Target, an HMA domain-containing protein: MEENNMKKKFKLQDLDCANCAAKMEEAIKKIEGVSDATVSFMAQKMTIEADDSRFDEIMKEVVSVCRKVEPDCVILL

Starting antibody Fv: VH: QVQLVQSGAEVKKPGASVKVSCKASGYGAFFWNINWVRQAPGQGLEWMGWIVLIQGATDYAQKVQGRVTMTADTSTSTAYMDLRSLRSDDTAVYYCARIPSDEDDIDEHVWGQGTTVTVSS VL: DIVMTQTPLSLSVTPGQPASISCKSSQSLLDDDGKTKLYWYLQKPGQPPQLLIYEVSNRFSGVPDRFSGSGSGTDFTLKISRVEAEDVGIYYCMQRLEYPLTFGQGTKVEIK

Computed backbone of the complex, before any changes:
Amino acid sequence: MEENNMKKKFKLQDLDCANCAAKMEEAIKKIEGVSDATVSFMAQKMTIEADDSRFDEIMKEVVSVCRKVEPDCVILL
Amino acid sequence: QVQLVQSGAEVKKPGASVKVSCKASGYGAFFWNINWVRQAPGQGLEWMGWIVLIQGATDYAQKVQGRVTMTADTSTSTAYMDLRSLRSDDTAVYYCARIPSDEDDIDEHVWGQGTTVTVSS
Amino acid sequence: DIVMTQTPLSLSVTPGQPASISCKSSQSLLDDDGKTKLYWYLQKPGQPPQLLIYEVSNRFSGVPDRFSGSGSGTDFTLKISRVEAEDVGIYYCMQRLEYPLTFGQGTKVEIK
């Protein structure tokens, strides 16, 4: 199975602090299959580059880790 | 190919409730947000709310706040809209729609076929 | 809520003639990403709305080049260079800048 990466951009709603954005970014980067991630407080946006074949699984974990940092933040596609 | 497929038409009496389903298919559908929009006969389009499938987060239009509940089944990528305490002015075609926020995702733009809900005594 | 106002509400057009529909928003639709979140839909009789134009002027996949959009800020226009029988229906503008998503009242286009 050949590995391919997918890059997706998300708007964020109710991301209330820059430190929370940094924590979310760091937590997302630690997820297996994620090759890159950004969480911008100023832009209220997130970008995730990750293994295409596992992207749904990875997004479940992304939602989980983000909820631990900022439970009210909504990830919008 | 992206697609939204809705449940069939419903006929209800005032005071009843209706639950409309919207099954999403296509790459990435699992984490879409799904908008619900309705259209009364001969009228324009009215946004009712959205649900983020993977999170279950929702936002409802004020006109239906307190009467609507939107839920999702992540295992089947299916959104549900439950409208309670139906009135005759809830008679409408109910649409679910994927309306991406980012232009890079515009090929995900799609509307369901619509579900006619008729409320009559 | 952002109010979207369409004019005219009805248009009767001879086949092959141009048509023009105006949409005005109660506030600027320019988003912080530099894009203006104005969309145009056609709803043919008995069908769900179908996307024609996104972000003011971009044609959606499969939309003929006789459809064009323009405008900025609060004033937007949809043009059909030569109206065909298949273009009959109700045209809506929509803003996607903020929730609630809001639509114009619709412009019914008929062939005379």

The site includes a largely nonpolar patch formed by a helix (Phe55, Met59, Val63) and the target's C-terminal end (Val74 to Leu77), along with a group of lysines (Lys8, Lys9, Lys11, Lys45). Antibody residues carry H: for heavy or L: for light, target residues have no prefix, and numbering is sequential along each chain. All structures and outcomes here are predicted rather than measured. Each design modifies the parent, the best design so far.

## Design 1

H:Tyr27 lies against Met6 and hydrogen-bonds to Asp52. What does H:Tyr27 to Val do?

Result: The substitution is predicted to be harmless, and the parent stays. Valine keeps no lasting contact, suggesting that these interactions are dispensable.

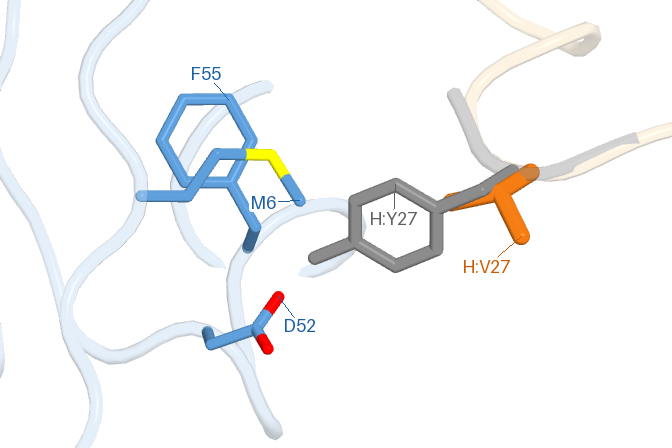
H:Tyr27 to Val near Met6, Asp52 and Phe55, with the old side chain gray, the new one orange and target residues blue. In every panel, a dashed line is a polar contact in that particular model; some don't hold up in repeat predictions, and the text doesn't count them.

## Design 2

H:Phe31 contacts Phe55, Met59 and Leu77, while L:Asp33 grazes Lys45. How does H:Phe31 to Arg with L:Asp33 to Thr fare?

Result: It ranks about level with the parent and is not kept. Arginine still meets Phe55 and Met59 and pairs with Asp56, perhaps offsetting a lost salt bridge between L:Asp31 and Lys11.

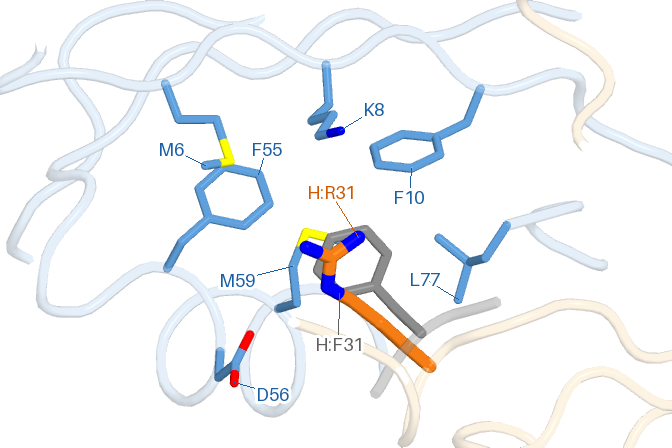
H:Phe31 to Arg near Phe55, Asp56, Met59 and Leu77.

## Design 3

H:Ser101 brushes Leu76 and Leu77, H:Asp102 rests on Lys9, and L:Lys37 sits near Lys11. What follows from H:Ser101 to His, H:Asp102 to Ser and L:Lys37 to Glu?

Result: The set is predicted to boost binding and becomes the parent. Histidine packs against Lys11, Leu76 and Leu77, while the other two make little contact. Better filling and less charge repulsion could both contribute.

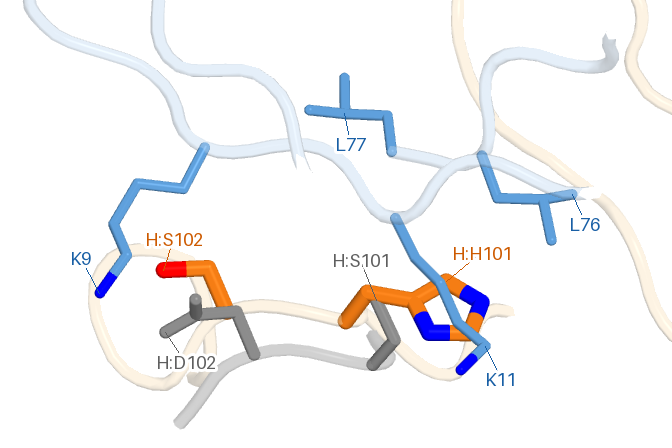
H:Ser101 to His and H:Asp102 to Ser near Lys9, Lys11, Leu76 and Leu77.

## Design 4

L:Asp32, in CDR-L1, just reaches Met42 and Ala43. Does L:Asp32 to Gly matter?

Result: The change is computed to be neutral and is set aside. Glycine loses those faint contacts, which probably contribute little.

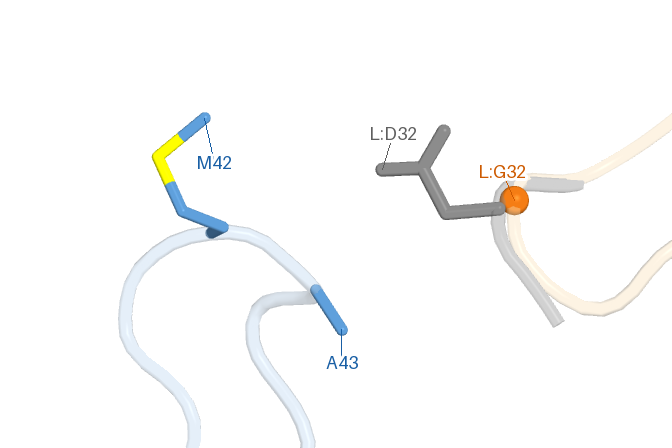
L:Asp32 to Gly near Met42 and Ala43.

## Design 5

H:Phe30 and H:Ile54 both lean on Lys60, and the isoleucine also meets Val63. What happens with H:Phe30 to Tyr and H:Ile54 to Lys?

Result: The design ranks far worse and is dropped. No reliable pose emerges. A positive charge beside Lys60 is a plausible cause, but neither substitution is tested alone.

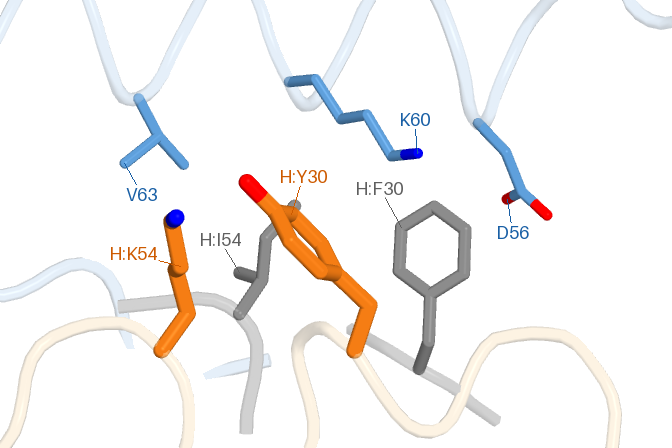
H:Phe30 to Tyr and H:Ile54 to Lys, with Asp56, Lys60 and Val63.

## Design 6

H:Gln55 touches Val63 and hydrogen-bonds to the backbone of Cys73 and Ile75; L:Tyr99 skims Gln13 and Leu76. How do H:Gln55 to Phe and L:Tyr99 to Asn perform?

Result: They are predicted to diminish binding, so the parent stands. The pose is too uncertain to interpret, though a phenylalanine side chain cannot make glutamine's hydrogen bonds.

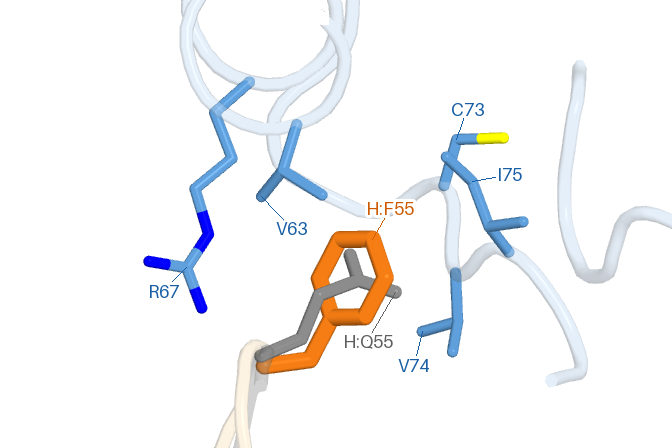
H:Gln55 to Phe, with Val63, Cys73 and Ile75.

## Design 7

H:Ile54 lies against Lys60 and Val63 on the helix. What does H:Ile54 to Val do?

Result: This is computed to be unfavorable and is discarded. Valine only grazes Val63 and Arg67, so isoleucine's extra carbon seems necessary to pack against the helix.

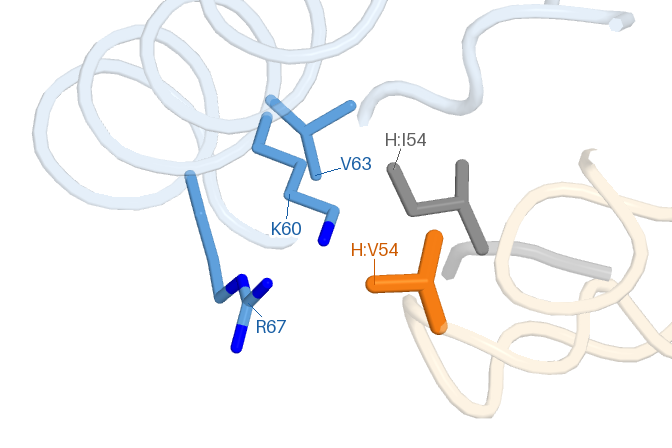
H:Ile54 to Val near Lys60, Val63 and Arg67.

## Design 8

L:Leu97, in CDR-L3, makes marginal contact with Lys11. What comes of L:Leu97 to Phe?

Result: Predicted binding is about the same, and the parent remains. The ring also hardly reaches Lys11, so its bulk apparently adds nothing.

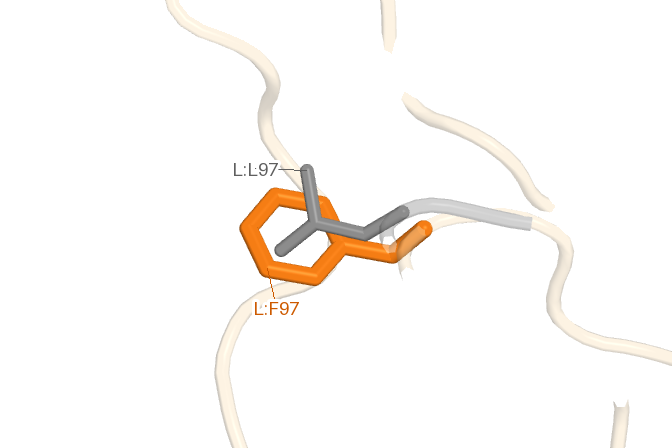
L:Leu97 to Phe, with no target residue close enough to draw.

## Design 9

H:Trp32 brushes Leu77, and L:Asp32 brushes Met42 and Ala43. How does H:Trp32 to Tyr with L:Asp32 to Gly compare?

Result: The pair is predicted to be helpful and is carried forward. Neither new residue holds a contact, but H:Val52 now meets Val74 and H:Ile54 meets Met59. Since glycine alone is neutral, the tyrosine probably matters, alone or with it, perhaps by reseating nearby loops.

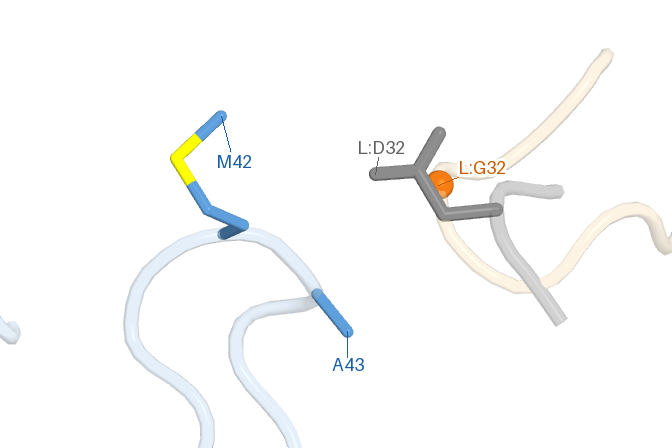
L:Asp32 to Gly near Met42 and Ala43.

## Design 10

H:Phe31 now rests on Phe55, and L:Asp33 forms a salt bridge with Lys45. What do H:Phe31 to Tyr and L:Asp33 to Trp bring?

Result: They are computed to be strongly unfavorable and are rejected. Tyrosine contacts Phe55, Met59 and Leu77, while tryptophan contacts Lys11, Gln44 and Lys45 and hydrogen-bonds to the Ala43 backbone. Losing the salt bridge, or placing a hydroxyl in a nonpolar patch, may outweigh the added packing.

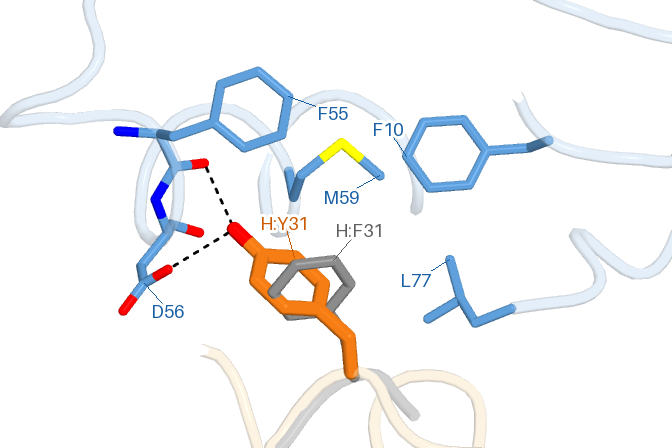
H:Phe31 to Tyr near Phe55, Met59 and Leu77.

## Design 11

H:Ala29 has no stable target contact, while H:Phe31 touches Phe55. What is the effect of H:Ala29 to Phe with H:Phe31 to Leu?

Result: The design ranks better and becomes the parent. H:Phe29 stays off the target, but leucine reaches Phe55, Met59 and Leu77, possibly fitting this patch better than a rigid ring.

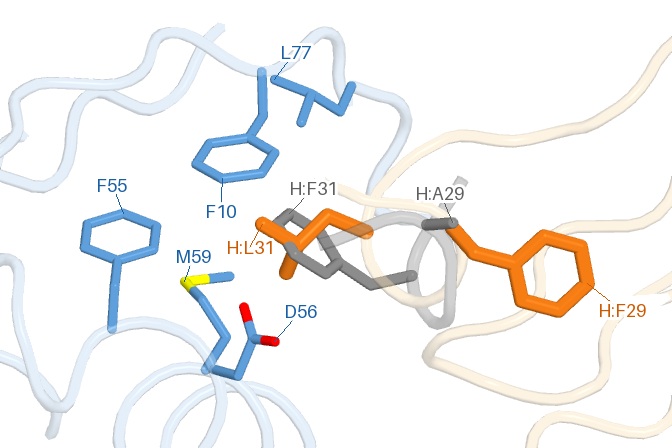
H:Phe31 to Leu and H:Ala29 to Phe, with Phe55, Met59 and Leu77.

## Design 12

H:Leu31 sits against Phe55, Met59 and Leu77. What does the reversal H:Leu31 to Phe show?

Result: It is predicted to be harmful, so leucine stays. Phenylalanine holds no steady contact here. This isolates position 31 and supports a role for leucine in the preceding gain.

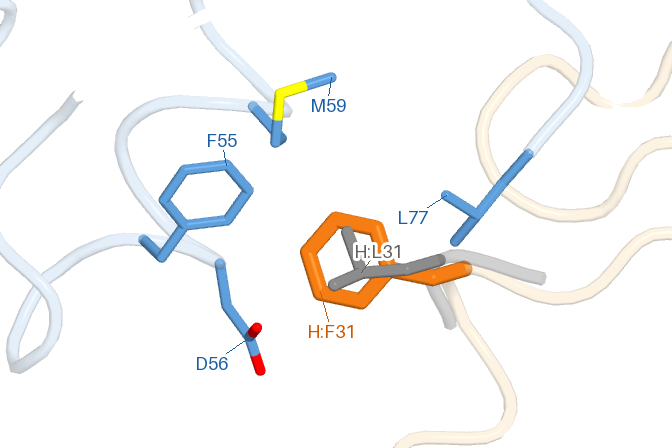
H:Leu31 to Phe near Phe55, Asp56, Met59 and Leu77.

## Design 13

L:Arg96, in CDR-L3, makes no lasting contact with the target. What does L:Arg96 to Asp do?

Result: The substitution is computed to be favorable and is adopted. The aspartate's backbone hydrogen-bonds to Lys11, and L:Asp33 gains a salt bridge with Lys9, although L:Asp31 loses one with Lys11. The charge reversal likely suits this lysine-rich surface.

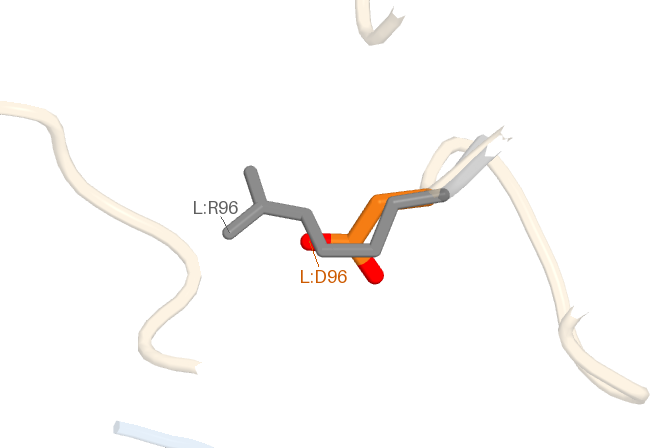
L:Arg96 to Asp, with no target residue close enough to draw.

## Design 14

H:Leu31 contacts Phe55, Asp56 and Met59, H:Asn33 contacts Leu76, and L:Lys35 has no steady partner. How do H:Leu31 to Phe, H:Asn33 to Val and L:Lys35 to Asp fare?

Result: They are predicted to diminish binding sharply and are not kept. Valine meets Leu76 and Leu77, and aspartate pairs with Lys9 and Lys45, but phenylalanine lies on Asp56 and Lys60. Leaving Phe55 and Met59 may explain part of the loss.

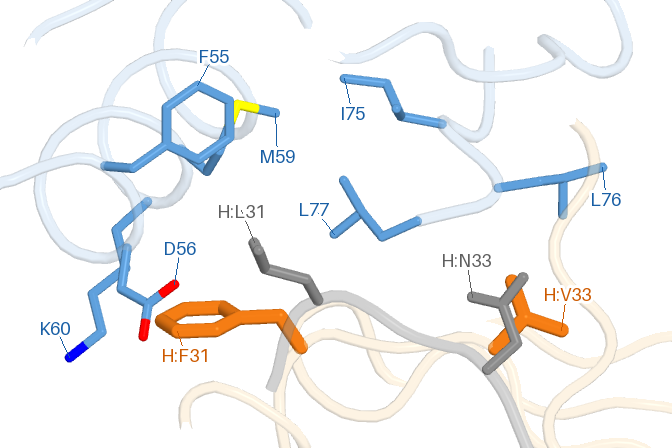
H:Leu31 to Phe and H:Asn33 to Val near Asp56, Lys60, Leu76 and Leu77.

## Design 15

H:Leu31 and H:Asn33 have those same parent contacts, and H:Val52 covers Val74 and Leu76. What about H:Leu31 to Phe, H:Asn33 to Val and H:Val52 to Thr?

Result: This ranks far worse, leaving the parent in place. Phenylalanine meets only Lys60, valine again reaches Leu76 and Leu77, and the more polar threonine merely skims Val74 and Ile75. Weaker nonpolar packing is a likely cause.

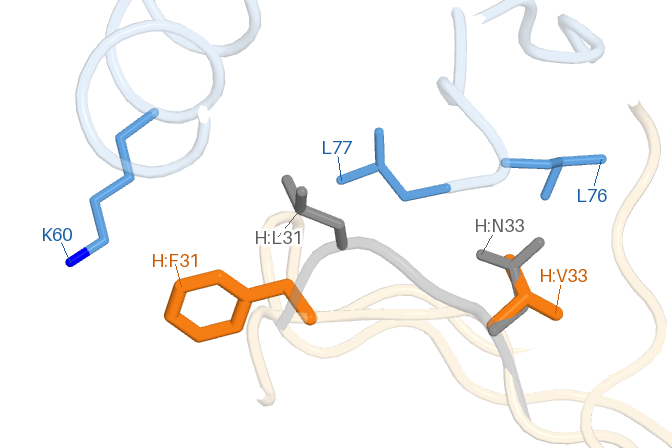
H:Leu31 to Phe and H:Asn33 to Val near Lys60, Leu76 and Leu77, with the old binder laid onto the new pose.

## Design 16

With H:Leu31 on Phe55, Asp56 and Met59, and L:Lys35 unengaged, what do just H:Leu31 to Phe and L:Lys35 to Asp do?

Result: The pair is predicted to be very harmful and is dropped. Phenylalanine contacts Asp56, Met59, Lys60 and Leu77, and aspartate pairs with Lys45. The ring misses Phe55, and H:Tyr32 loses its parent contacts with Lys8 and Leu77, but this does not clearly explain so large a drop.

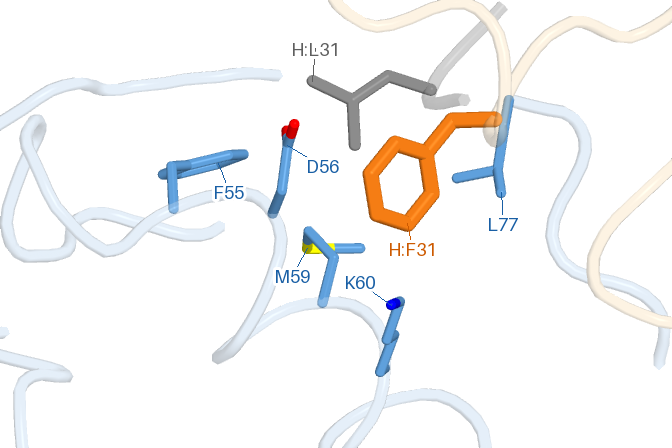
H:Leu31 to Phe near Phe55, Asp56, Met59, Lys60 and Leu77.

## Design 17

H:Asp59 grazes Gln13, L:Glu37 grazes Lys45, and L:Tyr99 brushes Gln13 and Leu76. What follows from H:Asp59 to Tyr, L:Glu37 to Arg and L:Tyr99 to Ile?

Result: The set is computed to be unfavorable and is discarded. The new tyrosine meets Val74, isoleucine holds no contact, and arginine sits near Lys11 and Lys45. Charge repulsion may contribute.

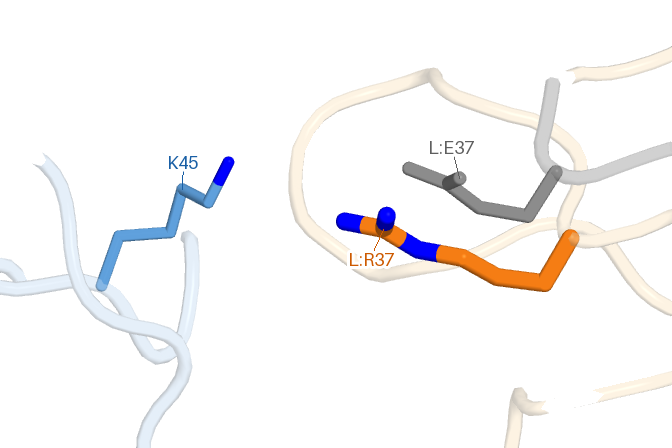
L:Glu37 to Arg near Lys45.

## Design 18

H:Asn33 touches Leu76, H:Gln55 hydrogen-bonds to the Cys73 and Ile75 backbone, and H:Asp105 pairs with Lys8. How do H:Asn33 to Ile, H:Gln55 to Glu and H:Asp105 to Tyr perform?

Result: The design ranks far worse and is rejected. Isoleucine keeps Leu76, glutamate gains a salt bridge with Arg67 but loses the Cys73 bond, and tyrosine lies on Lys8 and Phe10 without a charge pair. These polar losses, and H:Leu31 leaving Phe55 and Met59, may all contribute.

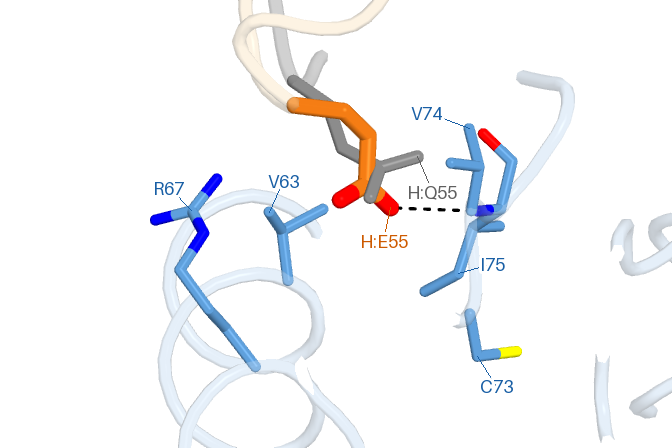
H:Gln55 to Glu near Val63, Arg67, Cys73 and Ile75.

## What the target wants

Design 13 is the best overall, ranking far better than the start with a confidently predicted interface. It carries H:Ala29 to Phe, H:Phe31 to Leu, H:Trp32 to Tyr, H:Ser101 to His, H:Asp102 to Ser, L:Asp32 to Gly, L:Lys37 to Glu and L:Arg96 to Asp.

Its sequence: VH: QVQLVQSGAEVKKPGASVKVSCKASGYGFFLYNINWVRQAPGQGLEWMGWIVLIQGATDYAQKVQGRVTMTADTSTSTAYMDLRSLRSDDTAVYYCARIPHSEDDIDEHVWGQGTTVTVSS VL: DIVMTQTPLSLSVTPGQPASISCKSSQSLLDGDGKTELYWYLQKPGQPPQLLIYEVSNRFSGVPDRFSGSGSGTDFTLKISRVEAEDVGIYYCMQDLEYPLTFGQGTKVEIK

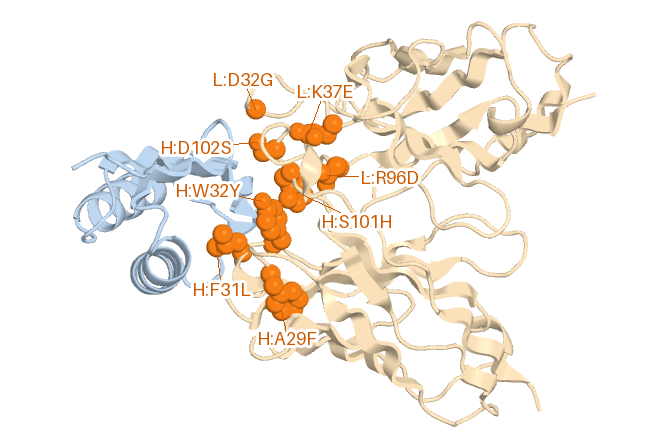
The final complex, with the target pale blue, the binder pale orange and side chains that differ from the start as orange spheres.

The predictions favor nonpolar heavy-chain packing, with H:Phe30, H:Leu31 and H:Ile54 on the helix and H:Trp50 and H:Val52 on Val74 and Leu76. H:Tyr32, H:Asn33 and H:His101 cover the C-terminal end, and the H:Gln55 amide bonds to the target's backbone. Toward the lysines, the favored residues are acidic: H:Asp105, L:Asp31, L:Asp33 and L:Asp96.

Single substitutions argue against phenylalanine at H:31 and a shorter side chain at H:54. Combined substitutions suggest, less firmly, avoiding positive charge near the target's lysines and keeping H:Gln55 and the salt-bridging aspartates. Added contacts alone do not guarantee better predicted binding.